# Minibinder design review: putative alpha-1,2-fucosyltransferase from Helicobacter

Target sequence: MRIAPKPLYQILQALLPSNRKAHPYKSTITEAKLGEAIPLHSITSDTRVFGYYGNLSYIKGLKEILRRDFTCPLTPANRNLQAQIQATPNATFIHIRRGDYLRLWQYLELGKAYYECAITQVLKALGGGVHFFVFSNDIAWCKQEFLGLLDRDVYAGCSFSFIDNNDESNPTQELMLMRSCQHAITANSTFSWWAAYLIENPHKIVIMPSIHLLDEPDCTINIMPDDWIVLNPTWGNQVC

Starting binder: SEAAEIAKLETRGALLKIALDMYKENRADMSAEDRKWVQDSMAEILRNLQAASEGLPMSEQYKQNLRDVADFLASQ

Backbone model:
């Protein structure tokens, strides 16, 4: 009887030739007809939107429609925060997804190397000193631990705001705040990917990890915009 | 494009290395049949990646990841 960890089996099945692997995942948003409104309010950090809409060529045709139509009323506190973000030159969000309650996160957890390399790339592109807005499902940990994880020289001249006035019950509030930034460092999450994609700055610098799903390695290739910087989640090396 | 192919292979090489690390951490609890299946699968994936990436300017991390898998399999 097999007692191997399910993620190990899934990774190897996905990497083997198709005649020896399980069927690909089906999207959680499938069978929607073209021309119907997309229910963007249901998008969360765990939403598997990339099935039907996981092809970047199709999404490019919808980009401006999605930017126009994805709005939600902000709470008064979030309106004030949005105004602060919009007033901040080169405001850059950092999304940190902590998933210690799931075993597979130990193999996908974005650590020191990813965030140091991501910050370095942003600072290289922007010429120095940036104010980062940190969003996370575990903002308390981020406030206490995130900067201590990093070499201080990497973020010298930078400043940080840890956004703690929302929780996972408010996904559209956070998405609106994140897309109000000018630049982005995303996590291996469709949520922060969409937040970065919807940023309207034509000169945005976006950093994304190269692996989002352990068992669908080709899914990430289909969502890699040409001008985004893609880093390995474990070692931070730029993927070609 | 070549850039897209390199990104695909870099991702697959990283996943193979992650699979090796998972295997090393969990193999004591696996049946002999499952251990053989995992090792045979990693060997096949390694051969496929080596062939597909021949002549491409792969990262040093990719090359190290494939060496780590190759060295492990040879030690078994």
């Amino acid at each position: 009887m097999r007692i191997a960890p399910k993620p190990l089996y899934q990774i190897l099945q996905a990497l083997l030739p198709s005649n020896r692997k399980a069927h690909p995942y089906k999207s959680t948003i499938t069978e929607a007809k073209l021309g119907e409104a997309i229910p963007l309010h249901s998008i969360t950090s765990d939403t598997r939107v990339f099935g039907y809409y996981g092809n970047l060529s199709y999404i490019k045709g919808l980009k401006e429609i999605l930017r126009r139509d994805f709005t939600c009323p902000l709470t008064p506190a979030n309106r004030n925060l949005q105004a602060q973000i919009q007033a901040t030159p080169n405001a850059t969000f950092i999304h940190i997804r902590r998933g210690d309650y799931l075993r597979l996160w130990q193999y996908l957890e974005l650590g020191k190397a990813y965030y140091e390399c991501a910050i370095t790339q942003v600072l290289k592109a922007l010429g120095g000193g940036v104010h980062f807005f940190v969003f996370s499902n575990d903002i308390a940990w981020c406030k206490q631990e995130f900067l201590g994880l990093l070499d201080r020289d990497v973020y010298a001249g930078c400043s940080f705001s840890f956004i703690d006035n929302n929780d996972e019950s408010n996904p559209t509030q956070e998405l609106m705040l994140m897309r109000s930034c000018q630049h982005a460092i995303t996590a291996n999450s469709t949520f922060s990917w969409w937040a970065a994609y919807l940023i309207e700055n034509p000169h945005k610098i976006v950093i994304m990890p190269s692996i989002h799903l352990l068992d669908e390695p080709d899914c990430t290739i289909n969502i890699m915009p040409d001008d985004w910087i893609v880093l390995n989640p474990t070692w931070g090396n730029q993927v070609c | 494009s070549e850039a897209a192919e390199i990104a695909k292979l870099e991702t697959r090489g990283a996943l193979l290395k992650i699979a090796l690390d998972m295997y090393k951490e969990n193999r004591a609890d696996m049946s002999a049949e499952d251990r053989k299946w995992v090792q045979d699968s990693m060997a096949e994936i390694l051969r496929n990646l080596q062939a597909a990436s021949e002549g491409l300017p792969m990262s040093e991390q990719y090359k190290q990841n494939l060496r780590d898998v190759a060295d492990f399999l040879a030690s078994q």

All structures and outcomes here were computed, and none was confirmed by experiment.

## Around target Trp235 and Leu12

The first trial made Gln61Glu in helix 3 of the binder, where the glutamine lay against target Trp235 and Asn237. Predicted binding was worse than that of the template, the best design so far, which at this stage was the starting sequence. The variant could not be placed reliably on the target. Since the two side chains have nearly the same shape, the negative charge beside the tryptophan ring was the likely cost.

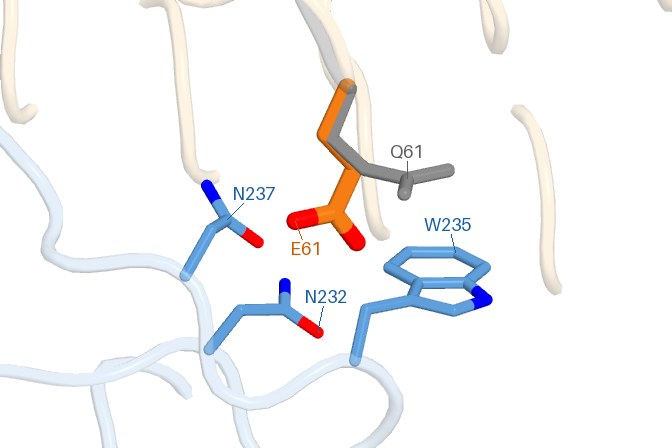
Gln61Glu near target Trp235 and Asn237, with the old side chain in gray, the new one in orange and target residues in blue. Each close-up shows one of several predicted models, with close polar atoms joined by dashes; the description keeps to bonds found in a majority of the models.

Trial 2 paired Trp37Phe with Glu44Leu in helix 2. The tryptophan had covered target Tyr9, Leu12 and Leu16, while the glutamate touched Leu16 and formed a salt bridge with Arg20. Compared with the template, the pair was predicted to reduce affinity. No dependable binding mode emerged. The smaller ring, the missing charge or both could have been responsible.

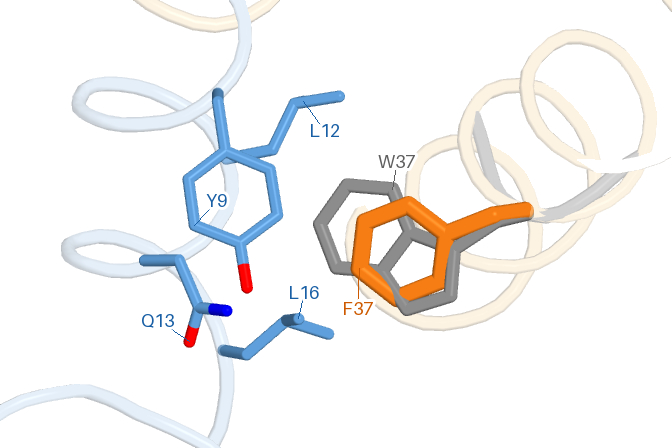
Trp37Phe beside target Tyr9, Leu12 and Leu16.

Ala19Glu replaced a small helix 1 residue that rested on target Leu12. It appeared to impair binding in the prediction, and the binder's position became uncertain. A longer, charged side chain probably had neither room nor a polar partner on this hydrophobic surface.

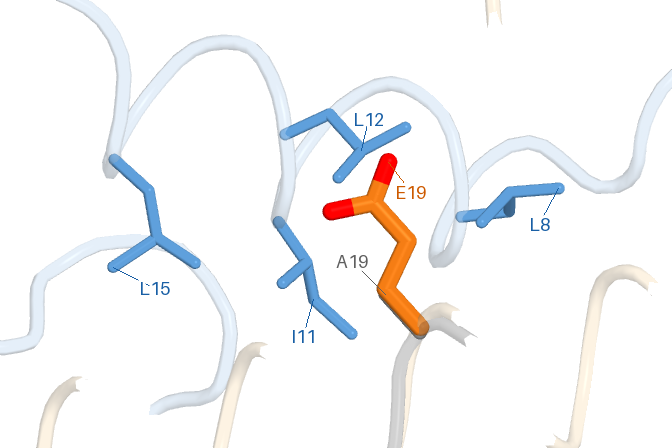
Ala19Glu among target Leu8, Ile11, Leu12 and Leu15.

## Helix 1 and the target's C-terminal region

Glu10Asp shortened an acidic side chain that leaned on target Val239. The computed consequence for complex formation was a gain, and this variant became the template. Asp10 still touched Val239, while binder Thr11, Ala14 and Met30 picked up contacts with target Pro217, Trp235 and Pro5, respectively. The shorter side chain may have let helix 1 settle closer.

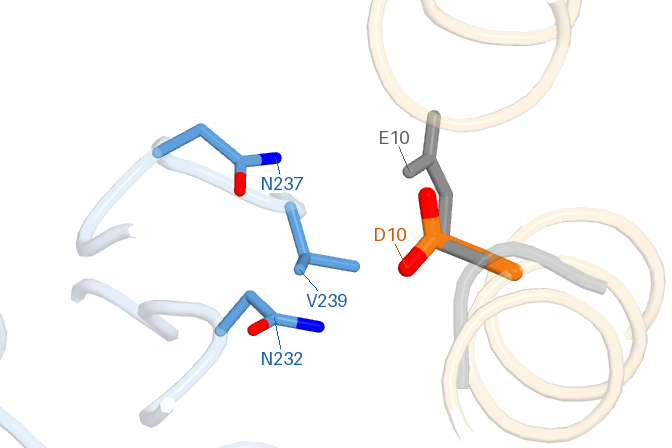
Glu10Asp with target Asn232, Asn237 and Val239.

Ile18Asn changed a residue that only grazed target Ile211, Leu214 and Thr234. Binding was predicted to weaken relative to the template, and no convincing complex was found. Light as its contacts were, the isoleucine may have shielded a nonpolar patch where an amide would give up water for little return.

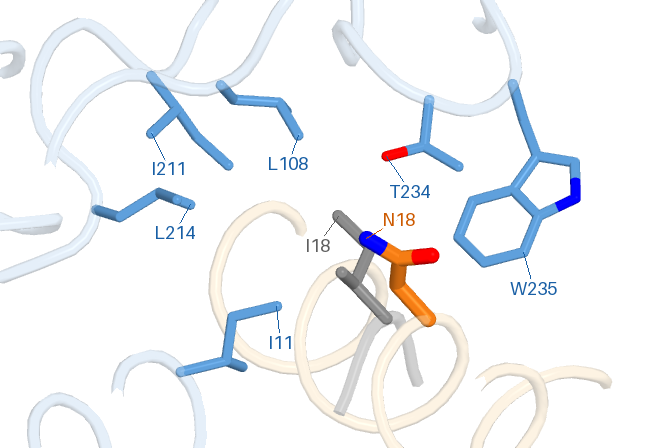
Ile18Asn near target Ile211, Leu214 and Thr234.

Ala4Lys lengthened a residue near the binder's N-terminus that brushed target Ile221. The modelled binder held on about as tightly as before, so the template stayed. Lys4 formed a salt bridge with target Asp226, while binder Met30 lost its contact with target Pro5. An ion pair at an exposed edge may add little because water competes for both charges.

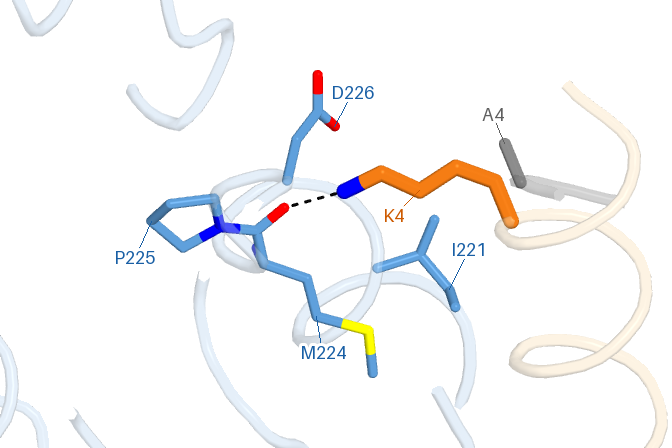
Ala4Lys with target Ile221 and Asp226.

Asp10Met revisited the position lying against target Val239. Predicted binding fell below that of the template, leaving the binder without a well-defined placement. Although methionine might seem a natural neighbor for valine, both it and glutamate fared worse than aspartate, suggesting that this spot suited a short, polar side chain.

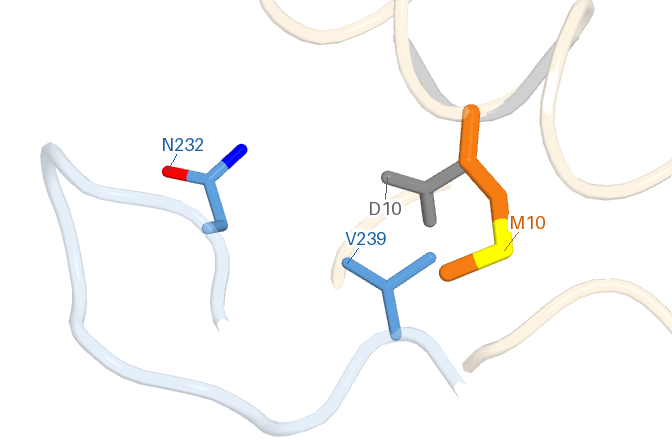
Asp10Met beside target Asn232 and Val239.

## Around target Leu15 and Pro217

Leu15Ile altered the binder leucine nestled among target Leu15, Ile211, Leu214 and Pro217. It was predicted to enhance affinity over the template and was carried forward with Asp10. Ile15 kept these neighbors except Leu214. Elsewhere, binder Ile18 gained target Leu108, and binder Met30 lost target Leu8. Branching nearer the backbone may have fitted the hydrophobic patch better, though the contacts alone did not explain the gain.

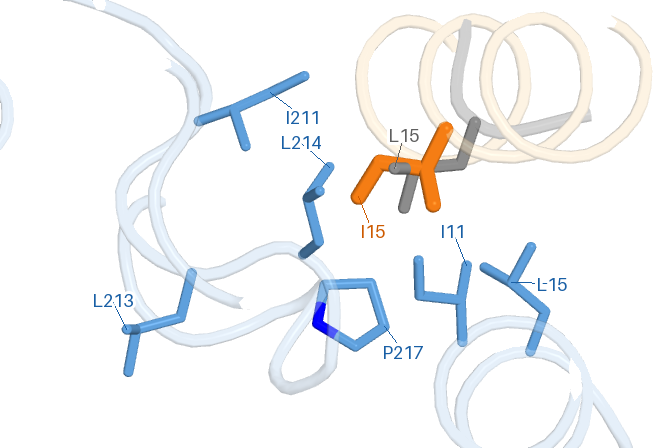
Leu15Ile among target Leu15, Ile211, Leu214 and Pro217.

Lys8Arg exchanged basic residues at a position with only glancing contact to target Asp218 and Ile221. It appeared to have little effect on computed binding and was not kept. Arg8 was just as peripheral, which probably explained the result. Binder Ile15 regained target Leu214, and binder Ile18 and Met22 met target Tyr107, with Ile18 leaving target Leu108.

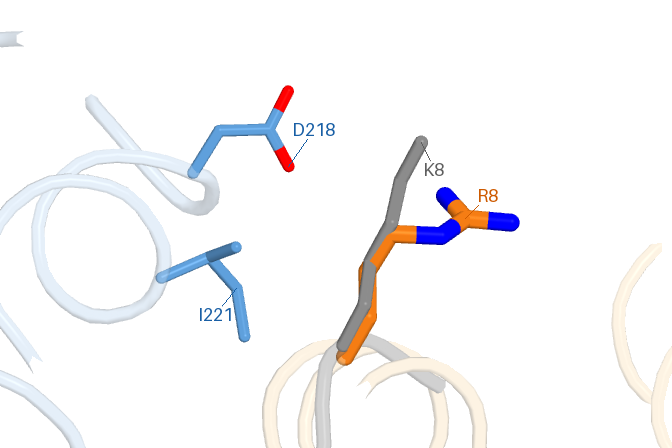
Lys8Arg near target Asp218 and Ile221.

Arg12Val replaced an arginine that lay against target Leu15 and Pro217, hydrogen-bonded to the backbone of that leucine and formed a salt bridge with Asp218. The predicted result for the complex was a large loss. The variant found no reliable position on the target. Valine has neither the reach nor the polar groups for those bonds, so the mutation probably removed an anchor joining two distant stretches of the target's sequence.

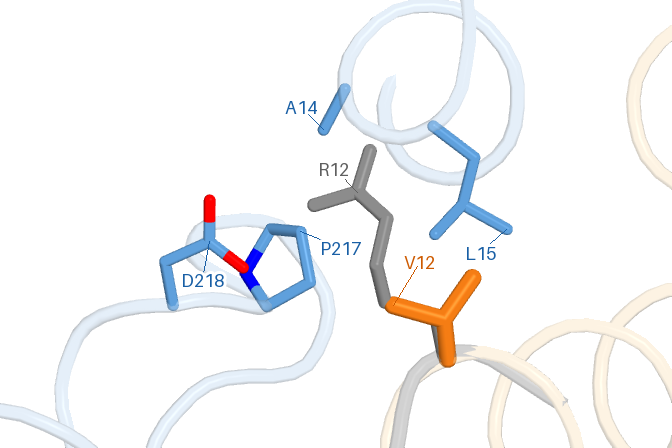
Arg12Val with target Leu15, Pro217 and Asp218.

## Along the target's N-terminal segment

Glu44Asp shortened a helix 2 residue that touched target Leu16 but, in this template, lacked its original salt bridge. Predicted binding was essentially unchanged, and the template stood. Asp44 only skimmed Leu16, while binder Ile15 picked up target Leu214. Side-chain length seemed to matter little at this edge.

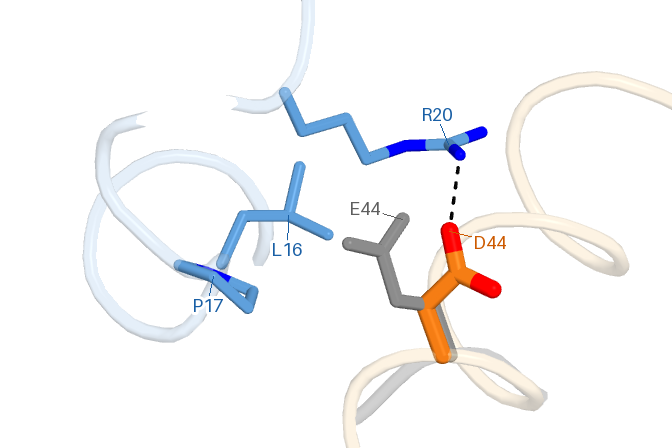
Glu44Asp near target Leu16, Pro17 and Arg20.

Asp34Asn removed the charge from a helix 2 residue resting on target Ala4 and Tyr9. The binder was expected to stick about as well as before, and the mutation was set aside. Asn34 kept Ala4 but lost Tyr9, so neither that contact nor the charge seemed essential.

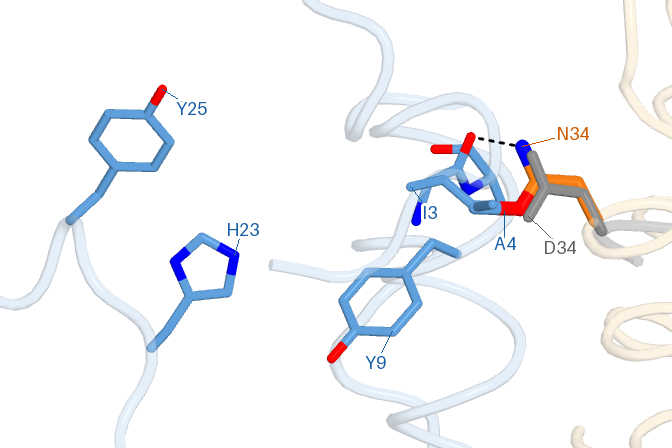
Asp34Asn beside target Ala4 and Tyr9.

Trial 13 combined Lys8Tyr and Met22Tyr. The lysine had grazed target Asp218 and Ile221, and the methionine sat against target Pro7, Leu8 and Ile11. Modelled binding was on par with that of the template, which was retained. Tyr8 remained marginal, while Tyr22 kept target Leu8 and traded Pro7 and Ile11 for Pro5. The rings apparently rearranged the packing without improving it, although opposing effects could have cancelled.

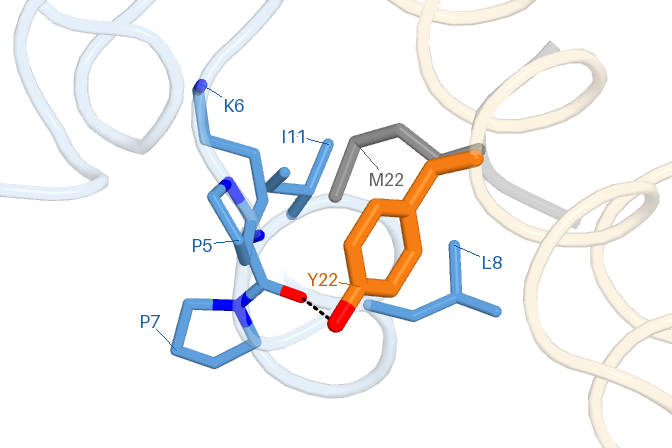
Met22Tyr with target Pro5, Pro7, Leu8 and Ile11.

## The flanks and outer surface

Trial 14 joined Ala7Ile with Gln61Arg. The alanine had touched target Cys240, and the glutamine target Trp235 and Asn237. Together the mutations were predicted to raise affinity above the template's, and both were adopted. Ile7 reached target Ile221, Met224 and Val230, while Arg61 kept only Trp235. Binder Asp10 exchanged its contact with target Val239 for a hydrogen bond to Asn232, and binder Ala14 and Lys17 left Trp235. Isoleucine plausibly filled a hydrophobic patch, and a positive charge can interact favorably with a tryptophan ring, but neither mutation was tested alone.

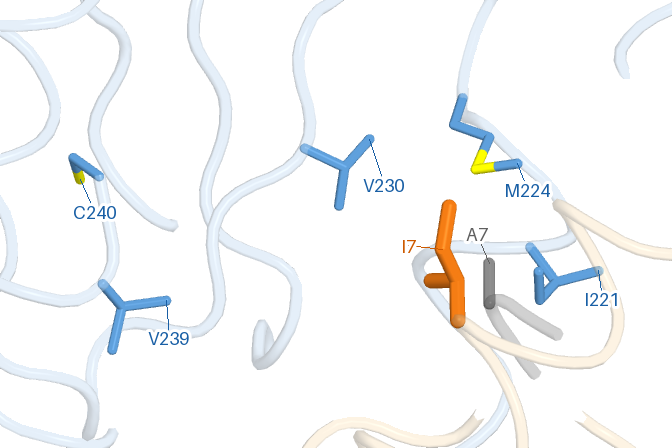
Ala7Ile with target Ile221, Met224, Val230 and Cys240.

Arg27Gln and Arg35Gln neutralized residues in helices 1 and 2 that had no lasting contact with the target. The pair appeared to leave predicted binding about the same and was not kept. The glutamines also made no persistent contact, as would be expected of solvent-facing positions.

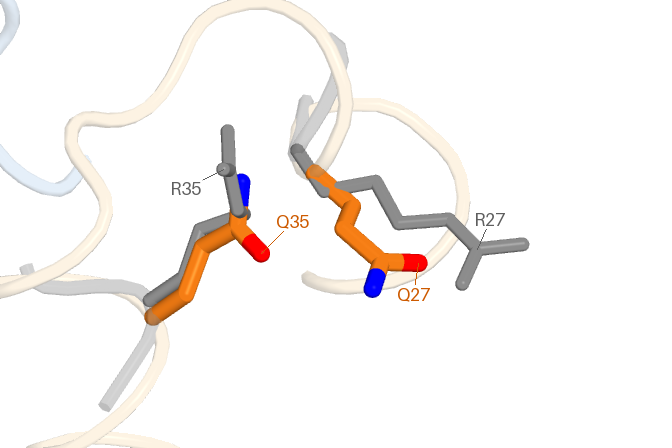
Arg27Gln and Arg35Gln, with no target residue near enough to be drawn.

## What the predictions favor

The best design came from trial 14 and carried Ala7Ile, Glu10Asp, Leu15Ile and Gln61Arg. It was predicted to bind far better than the starting design, with a confidently modelled interface.

Final binder: SEAAEIIKLDTRGAILKIALDMYKENRADMSAEDRKWVQDSMAEILRNLQAASEGLPMSERYKQNLRDVADFLASQ

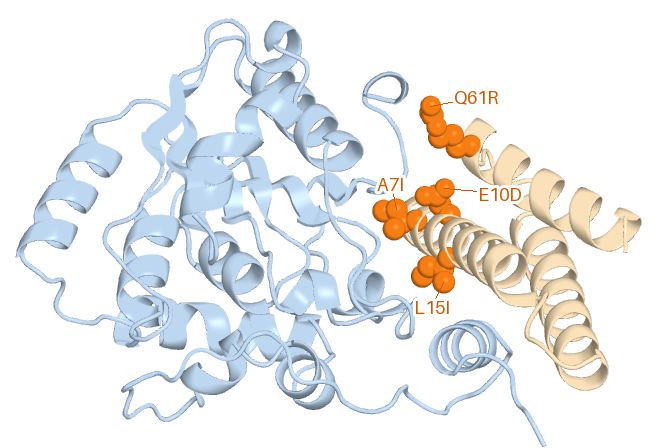
The whole final complex, with the target in pale blue, the binder in pale orange and side chains that differ from the start as orange spheres.

The predictions favored a broad hydrophobic face secured by a few polar bonds. Binder Ala19, Met22, Tyr23, Trp37, Val38, Met42 and Ile45 together covered target Leu8, Ile11, Leu12, Leu15 and Leu16, though most were never varied. Binder Arg12 had the strongest evidence as an anchor, using its length and charge to reach both the target Leu15 backbone and Asp218. Binder position 15 did better with isoleucine than leucine, and position 10 did best with aspartate. Ile7 on the target's Ile221, Met224 and Val230 patch and Arg61 on Trp235 were supported only as a pair. Binder positions 4, 8, 27, 34 and 35 tolerated the changes tried, and position 44 accepted a shorter acid.

The computed results argued against a short nonpolar residue at binder position 12, methionine at 10, a polar replacement for Ile18, glutamate at 19 or 61, and the combination of Trp37Phe with Glu44Leu.